A minibinder against the transcriptional regulator CtsR

The starting design was an 80-residue minibinder that sat with its beta strands against CtsR, a regulator of bacterial stress genes. None of the binders described here was made or assayed, so every structure and every effect on binding is a prediction.

Target sequence: MILSEQIARLIEEMLNDSDGTLEIGRNELATRMGCVPSQINYVITSRFTPQKGYIVESRRGGGGFIRITRVHLDKAQYLMHVYSAVGDSIEYDEARAFILHLMQDEIITEREAALLLSVMSERAMDTLQKETRSSVRACVLRSVILRLAAM

Starting binder sequence: RRPGGRVLDLGQYALQINGKPYLYFYIILKDKDGRYFVSAVSATNPDLPPYIKEVEADDDAELEEKAIEYAEEVAREENQ

Computed backbone of the complex, before any changes:
Amino acid sequence: MILSEQIARLIEEMLNDSDGTLEIGRNELATRMGCVPSQINYVITSRFTPQKGYIVESRRGGGGFIRITRVHLDKAQYLMHVYSAVGDSIEYDEARAFILHLMQDEIITEREAALLLSVMSERAMDTLQKETRSSVRACVLRSVILRLAAM
Amino acid sequence: RRPGGRVLDLGQYALQINGKPYLYFYIILKDKDGRYFVSAVSATNPDLPPYIKEVEADDDAELEEKAIEYAEEVAREENQ
Repeated sequence: MILSEQIARLIEEMLNDSDGTLEIGRNELATRMGCVPSQINYVITSRFTPQKGYIVESRRGGGGFIRITRVHLDKAQYLMHVYSAVGDSIEYDEARAFILHLMQDEIITEREAALLLSVMSERAMDTLQKETRSSVRACVLRSVILRLAAM
Repeated sequence: RRPGGRVLDLGQYALQINGKPYLYFYIILKDKDGRYFVSAVSATNPDLPPYIKEVEADDDAELEEKAIEYAEEVAREENQ
């Protein structure tokens, strides 16, 4: 396992144990991992980003204090927004964007994403008239989203 | 029918306003005339509606920057 992945996993575990908010000194974390503080900084800036749902605060001096907050994702609320965004009609590349983002947000597994992409493909729908493929695709994806929201 | 056209990409963005954390969901769209739109909505407060505006961008990186900027704008207006 690469050191940066080990550091990221430790931070995730600490976030889970602290209900989504971690406060720790960079030196303390570096000592725990047997690495230097700059390696901690690299992992934090590259992996714990606002685009991945994290807020990082750091303080200058005084031991290099860090606060990482993982903003809680309300799964049902998130999925209802995705449901609305799919709408009544989508093309394959739109469906792919939705499915990959569901996987990135850990709502579905990589295996589930691959199966859904297969079902959404033009080849899978080649017996349908082209005019109906986009509406069928949207209907199927919305049905999956509703099922996911209920789980 | 979805305002703003077909979906090009999706994303989320976490930010802090007055010490409180927020998460926003955004969607990048393109209509049949080639115009780009960004829709943004709170992922943490179910009572808030989505918002949409047209944006201009020269490439995908600029589109994402504009989407994040709009999500921040919406977040600050709703939470200040």

The binder's first strand supplied much of the interface. Its Val7 and Leu10 lay against the target helix bearing Glu94, Phe98 and His101, while its Ala14 formed a backbone hydrogen bond with target Pro50. From the second strand, Leu23 rested on target Val71 and Leu73, and the third strand met target His81.

The first variant, F25Y, added a hydroxyl to a binder ring that lay against target Tyr78 and His81. It underperformed in silico against the starting design, which remained the incumbent, or best design so far. The variant could not be placed reliably on the target, so a poor fit for the hydroxyl was only a guess.

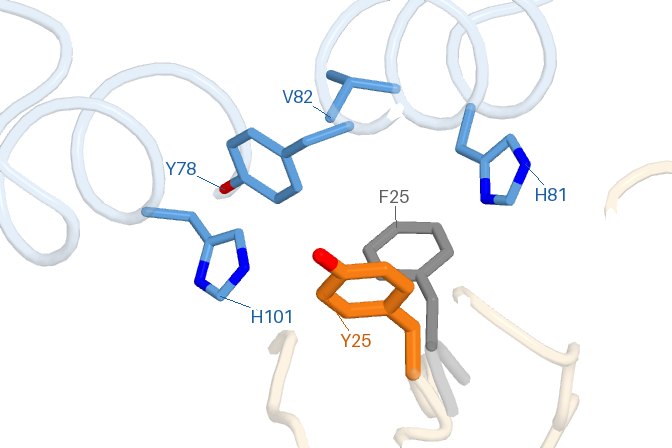
Binder mutation F25Y near target Tyr78, His81, Val82 and His101, with the old side chain gray, the new one orange and target residues blue. Dashes in these pictures mark polar contacts in a single prediction; a bond that most other predictions lack is treated as absent in the text.

Q12R and Y13K changed neighbors on the first strand. Binder Gln12 had only grazed the target around Gln51, Leu73 and Asp105, whereas Tyr13 had packed against target Pro50 and Gln51. Predicted affinity fell sharply. No dependable pose emerged, and this variant could not separate the effects of the two mutations.

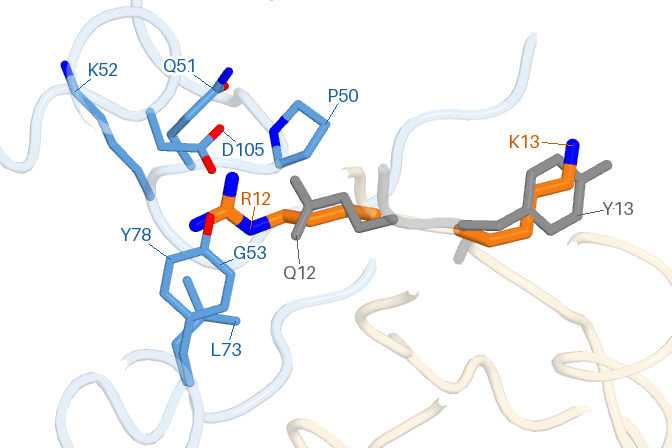
Q12R and Y13K, with target residues including Pro50, Gln51, Leu73 and Asp105.

L15A shortened a first-strand leucine that scarcely reached target Ile55. Predicted binding was reduced, and the binder's placement became uncertain. So faint a contact explained little, although the leucine may have helped support the binder's own fold.

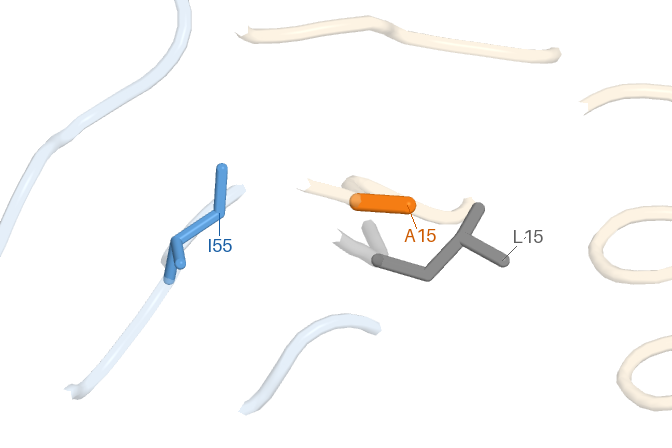
L15A beside target Ile55.

P21T replaced a second-strand proline in marginal contact with target Ile55 and Val71. The mutation was expected to hurt badly. No convincing complex was available to show why, but proline restricts the backbone, and that stiffness may have held the strands in shape.

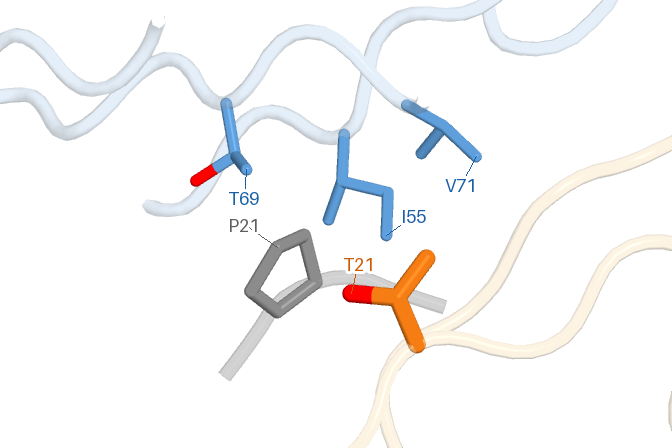
P21T with target Ile55, Thr69 and Val71.

On the third strand, S42Q lengthened a serine whose backbone was hydrogen-bonded to target His81. This variant outperformed the starting design in silico and became the incumbent. Gln42 itself only brushed His81, and binder Arg2 lost its bond to the backbone of target Val86. However, binder Phe25 now reached target Val82, and binder Ile27 reached target Ala85. The benefit may have been indirect, coming from how the sheet settled against that helix.

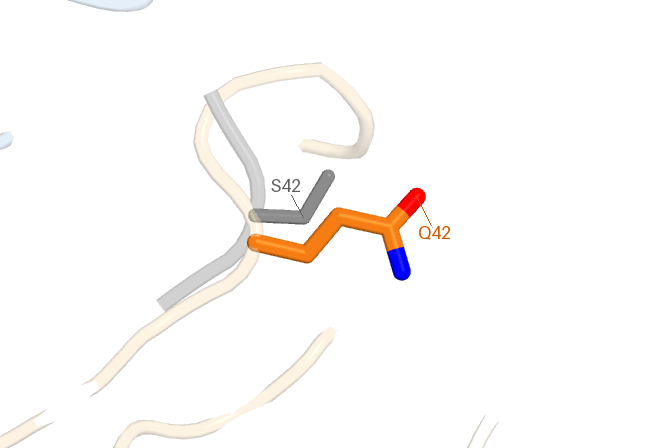
S42Q, with no target residue near enough to be drawn.

Q16K put a positive charge on the first strand where glutamine had rested on target Ile55. Predicted affinity rose, and the mutation was carried forward with S42Q. Lys16 kept the Ile55 contact, lay along target Glu57 and formed a salt bridge with it. Lysine offers a hydrocarbon stem for packing and a charged tip for pairing, which apparently outweighed repulsion from the nearby target Arg67.

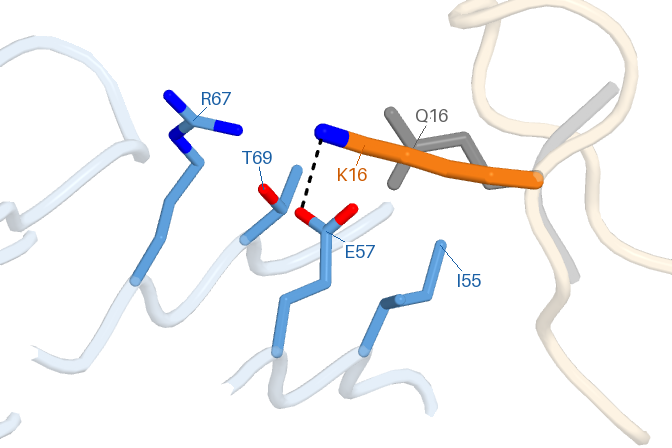
Q16K among target Ile55, Glu57, Arg67 and Thr69.

Q12K replaced the binder glutamine that skimmed target Pro50 through Gly53 and Tyr78. The variant underperformed the incumbent in silico by a wide margin. Lys12 did form a salt bridge with target Asp105 and lean on target Lys52, and binder Asp9 gained a hydrogen bond to target His101. Yet binder Phe25 traded target Val82 for Leu73, and binder Ala43 lost its backbone bond to target His81. In this setting, the new salt bridge seemed unable to pay for the shifts elsewhere.

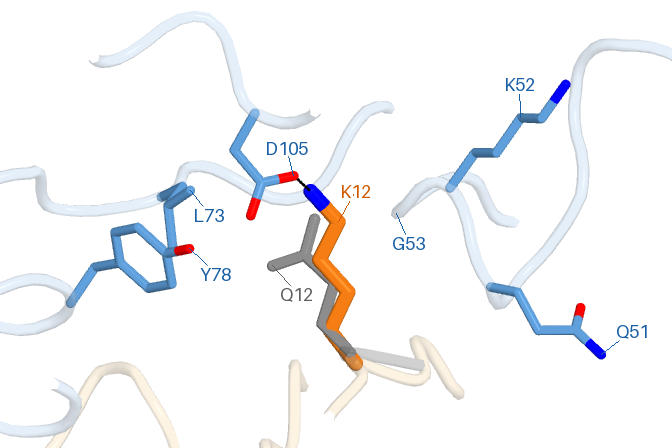
Q12K, with target residues including Lys52, Leu73, Tyr78 and Asp105.

Y13K, now on its own, removed the binder ring that covered target Pro50 and Gln51. Predicted binding was greatly reduced, and no reliable pose was found. Aromatic rings stack well against proline, and a flexible, charged lysine was probably a poor substitute. The same loss could have contributed to the earlier result with Q12R.

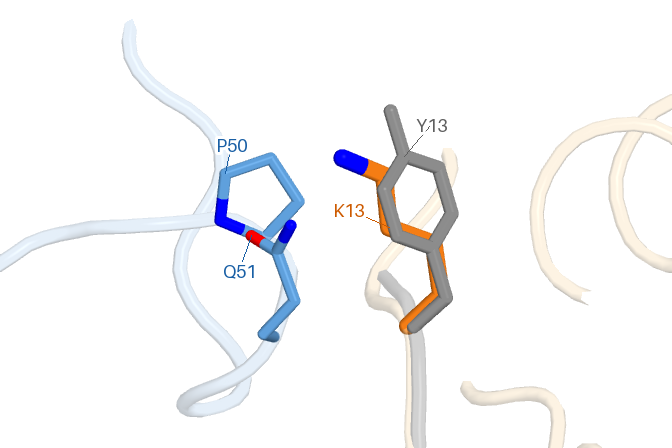
Y13K laid onto the earlier design's pose, beside target Pro50 and Gln51.

The next variant combined I27N and E64K. Binder Ile27 had packed against target Ala85 from the second strand, while Glu64, on the binder's helix, had no lasting contact with the target. Together the mutations were expected to hurt substantially. Asn27 formed a hydrogen bond with target His81 and Lys64 found no steady partner, while binder Phe25 lost target Val82 and binder Ala43 lost its bond to His81. Neither mutation could be singled out from this pair.

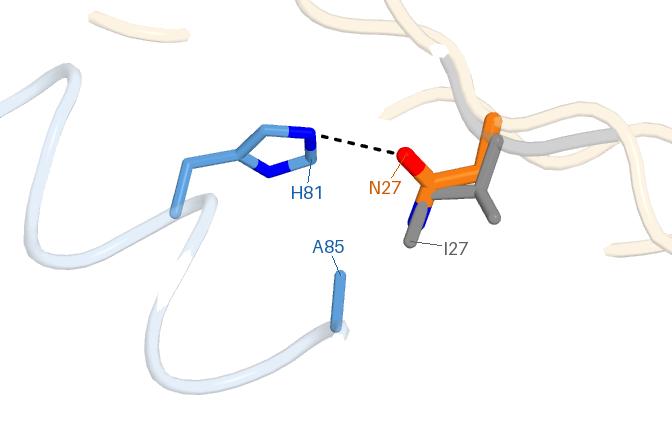
I27N from the paired variant, with target His81 and Ala85.

I27N alone placed a polar amide where the binder's isoleucine had met target Ala85. Predicted affinity fell steeply. Asn27 again bonded to target His81, but the binder's amino-terminal end lost contacts: Arg2 gave up target Ala85 and its salt bridge with target Glu94, and Val7 lost its backbone bond to Glu94. That loosening may have outweighed the new hydrogen bond.

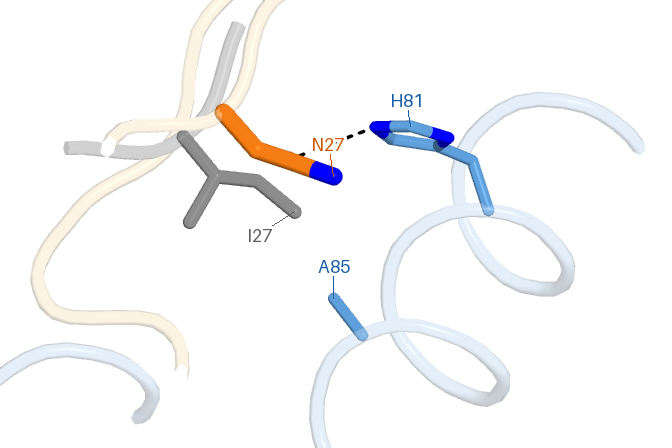
I27N as a single mutation, with target His81 and Ala85.

Q12K and I27N were then made together, replacing the glutamine that skimmed the target near Gln51 and the isoleucine on target Ala85. Predicted binding was improved, although each mutation alone had been very unfavorable, and both joined S42Q and Q16K in the new incumbent. Lys12 paired with target Asp105, now also lying on target Leu73 and bonding to the backbone of target Gln51. Asn27 bonded to target His81.

Elsewhere, binder Val7 picked up target Ala85, binder Arg6 took over from Arg2 in the salt bridge with target Glu94, and Arg2 bonded to the backbone of target Ser84. The pair plausibly allowed a seating that neither mutation supported alone, a reminder that the effects of mutations need not add.

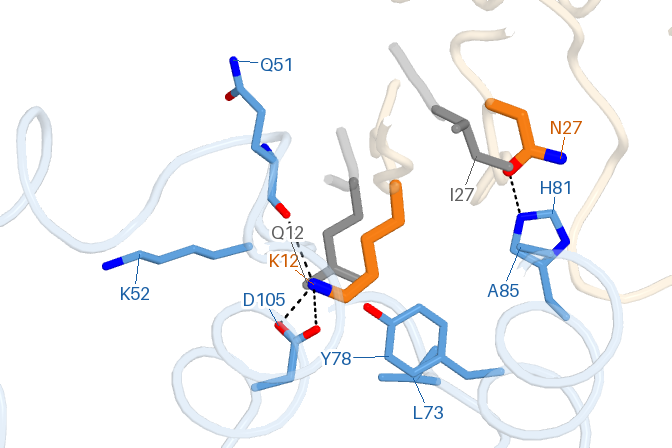
Q12K and I27N, with target residues including Gln51, Leu73, His81, Ala85 and Asp105.

E64K and I68H both altered the binder's helix, where Glu64 had no steady partner on the target and Ile68 rested on target Gln51. In silico, this variant underperformed the incumbent. His68 kept the packing and added a hydrogen bond to Gln51, while Lys64 remained unengaged. Binder Arg2 lost its bond to target Ser84, a possible cost that could not be assigned to either mutation from this variant.

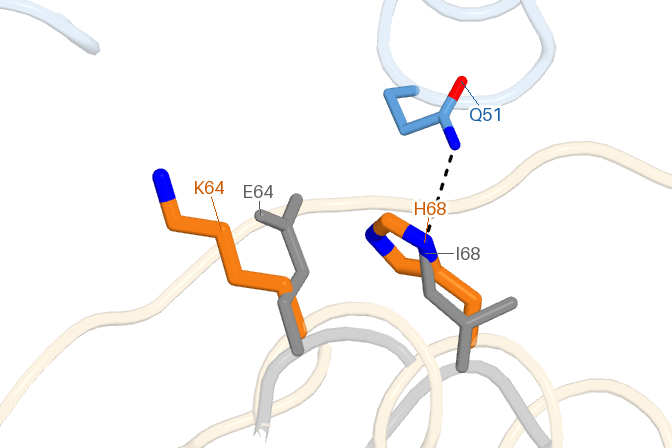
I68H and E64K, with target Gln51.

I68H by itself exchanged the isoleucine on target Gln51 for a polar ring. Predicted binding was strongly reduced. His68 again bonded to Gln51, but binder Lys12 lost its bond to that residue's backbone, binder Leu8 left target Glu94, and binder Arg2 let go of target Ser84. The histidine may have gained its bond at the expense of the first strand's placement.

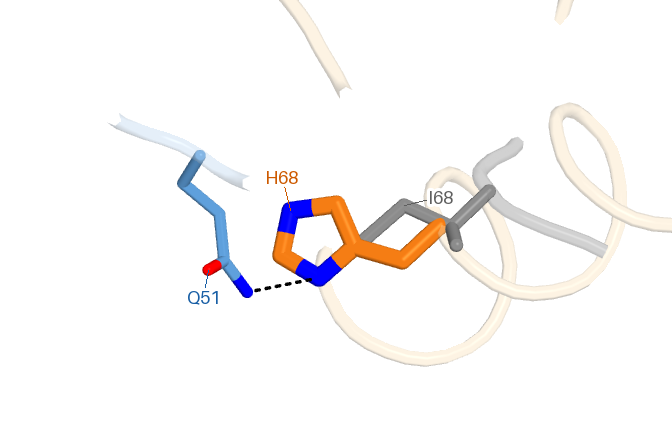
I68H beside target Gln51.

K12F put an aromatic ring in place of the binder lysine that engaged target Gln51, Leu73 and Asp105. A large fall in predicted affinity followed. Phe12 packed against target Leu73 and Tyr78 but could supply neither the salt bridge nor the hydrogen bond. With Asn27 present, this site appeared to need those polar interactions as well as packing.

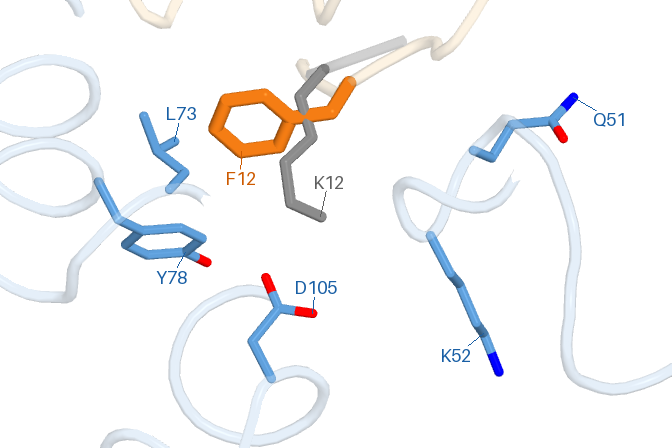
K12F among target Gln51, Lys52, Leu73, Tyr78 and Asp105.

Q42S restored the original serine, while D60P put a proline into the binder's helix. Neither outgoing residue touched the target consistently. The pair was expected to hurt severely. The new residues made no steady contacts either, but binder Arg2 lost its bonds to the backbone of target Ser84 and Ala85, and binder Phe25 lost target Gln77. Either a reseated sheet or a helix disturbed by proline could have been responsible.

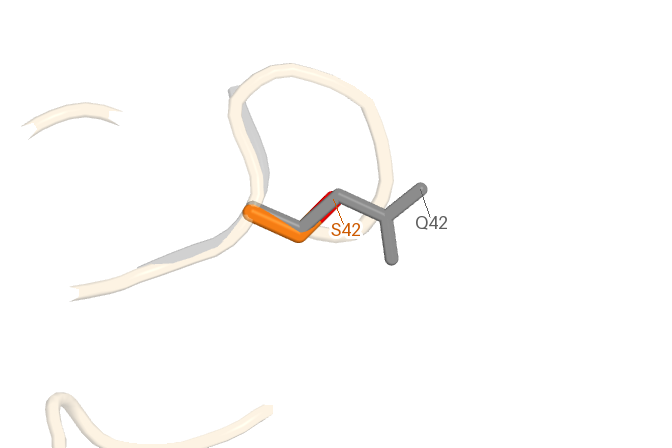
Q42S, with no target residue close enough to appear.

E64K alone reversed the charge of a binder residue that lacked any regular target contact. Predicted affinity fell. Lys64 likewise made none, although binder Arg2 lost its bond to target Ala85 and binder Phe25 lost target Gln77. The contacts did not explain this well, nor why E64K had softened the penalty of I68H.

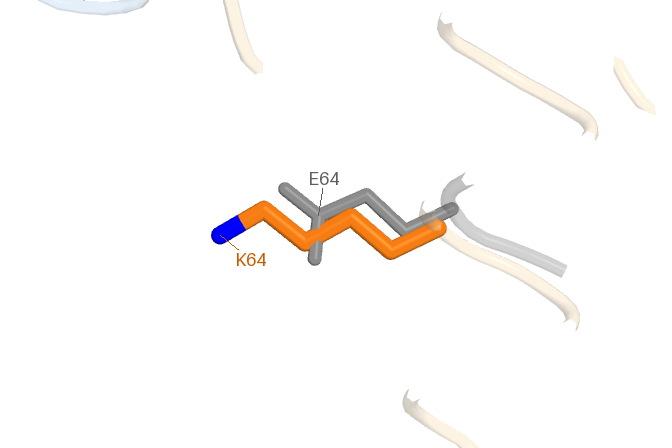
E64K, with no target residue within drawing range.

Q42S was also paired with I68H, changing a glutamine with no steady target contact and the isoleucine on target Gln51. The variant underperformed heavily in silico. Ser42 found no partner, and His68 bonded to Gln51. Binder Arg2, Leu8 and Lys12 lost the same contacts as with I68H alone, suggesting the same disturbance, though the serine's share remained unknown.

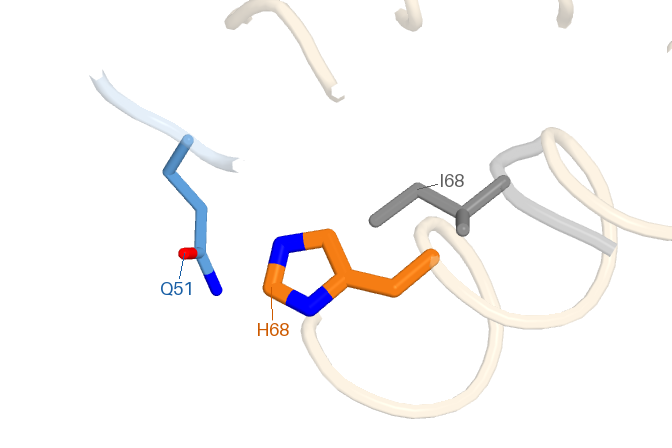
I68H from the variant that also carried Q42S, with target Gln51.

The best design overall therefore carried Q12K, Q16K, I27N and S42Q. It far outperformed the starting design in silico, and its interface was predicted with confidence.

Final binder sequence: RRPGGRVLDLGKYALKINGKPYLYFYNILKDKDGRYFVSAVQATNPDLPPYIKEVEADDDAELEEKAIEYAEEVAREENQ

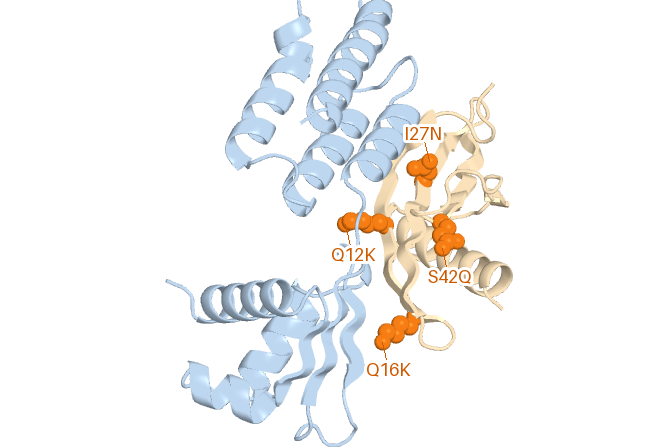
The final complex, with the target pale blue, the binder pale orange and the side chains that differ from the start as orange spheres.

Against this target, the predictions favored a first strand that combined nonpolar packing with well-placed positive charges. Binder Val7 and Leu10 covered target Phe98, the aromatic Tyr13 lay on target Pro50 and Gln51, and the small Ala14 bonded to the backbone of Pro50. Lysine suited binder position 16, opposite target Glu57. Lysine at 12, reaching target Asp105, and asparagine at 27, reaching target His81, were favored only together. Beyond these, the predictions preferred phenylalanine at 25 against target Tyr78 and His81, isoleucine at 68 against target Gln51, and glutamine at 42 despite its lack of steady contact.

The predictions disfavored a hydroxyl on binder Phe25, lysine in place of Tyr13, phenylalanine in place of Lys12, and histidine at 68 even with its extra hydrogen bond. They also favored keeping binder Leu15, Pro21 and Glu64, where little or no contact with the target did not mean that a mutation was harmless.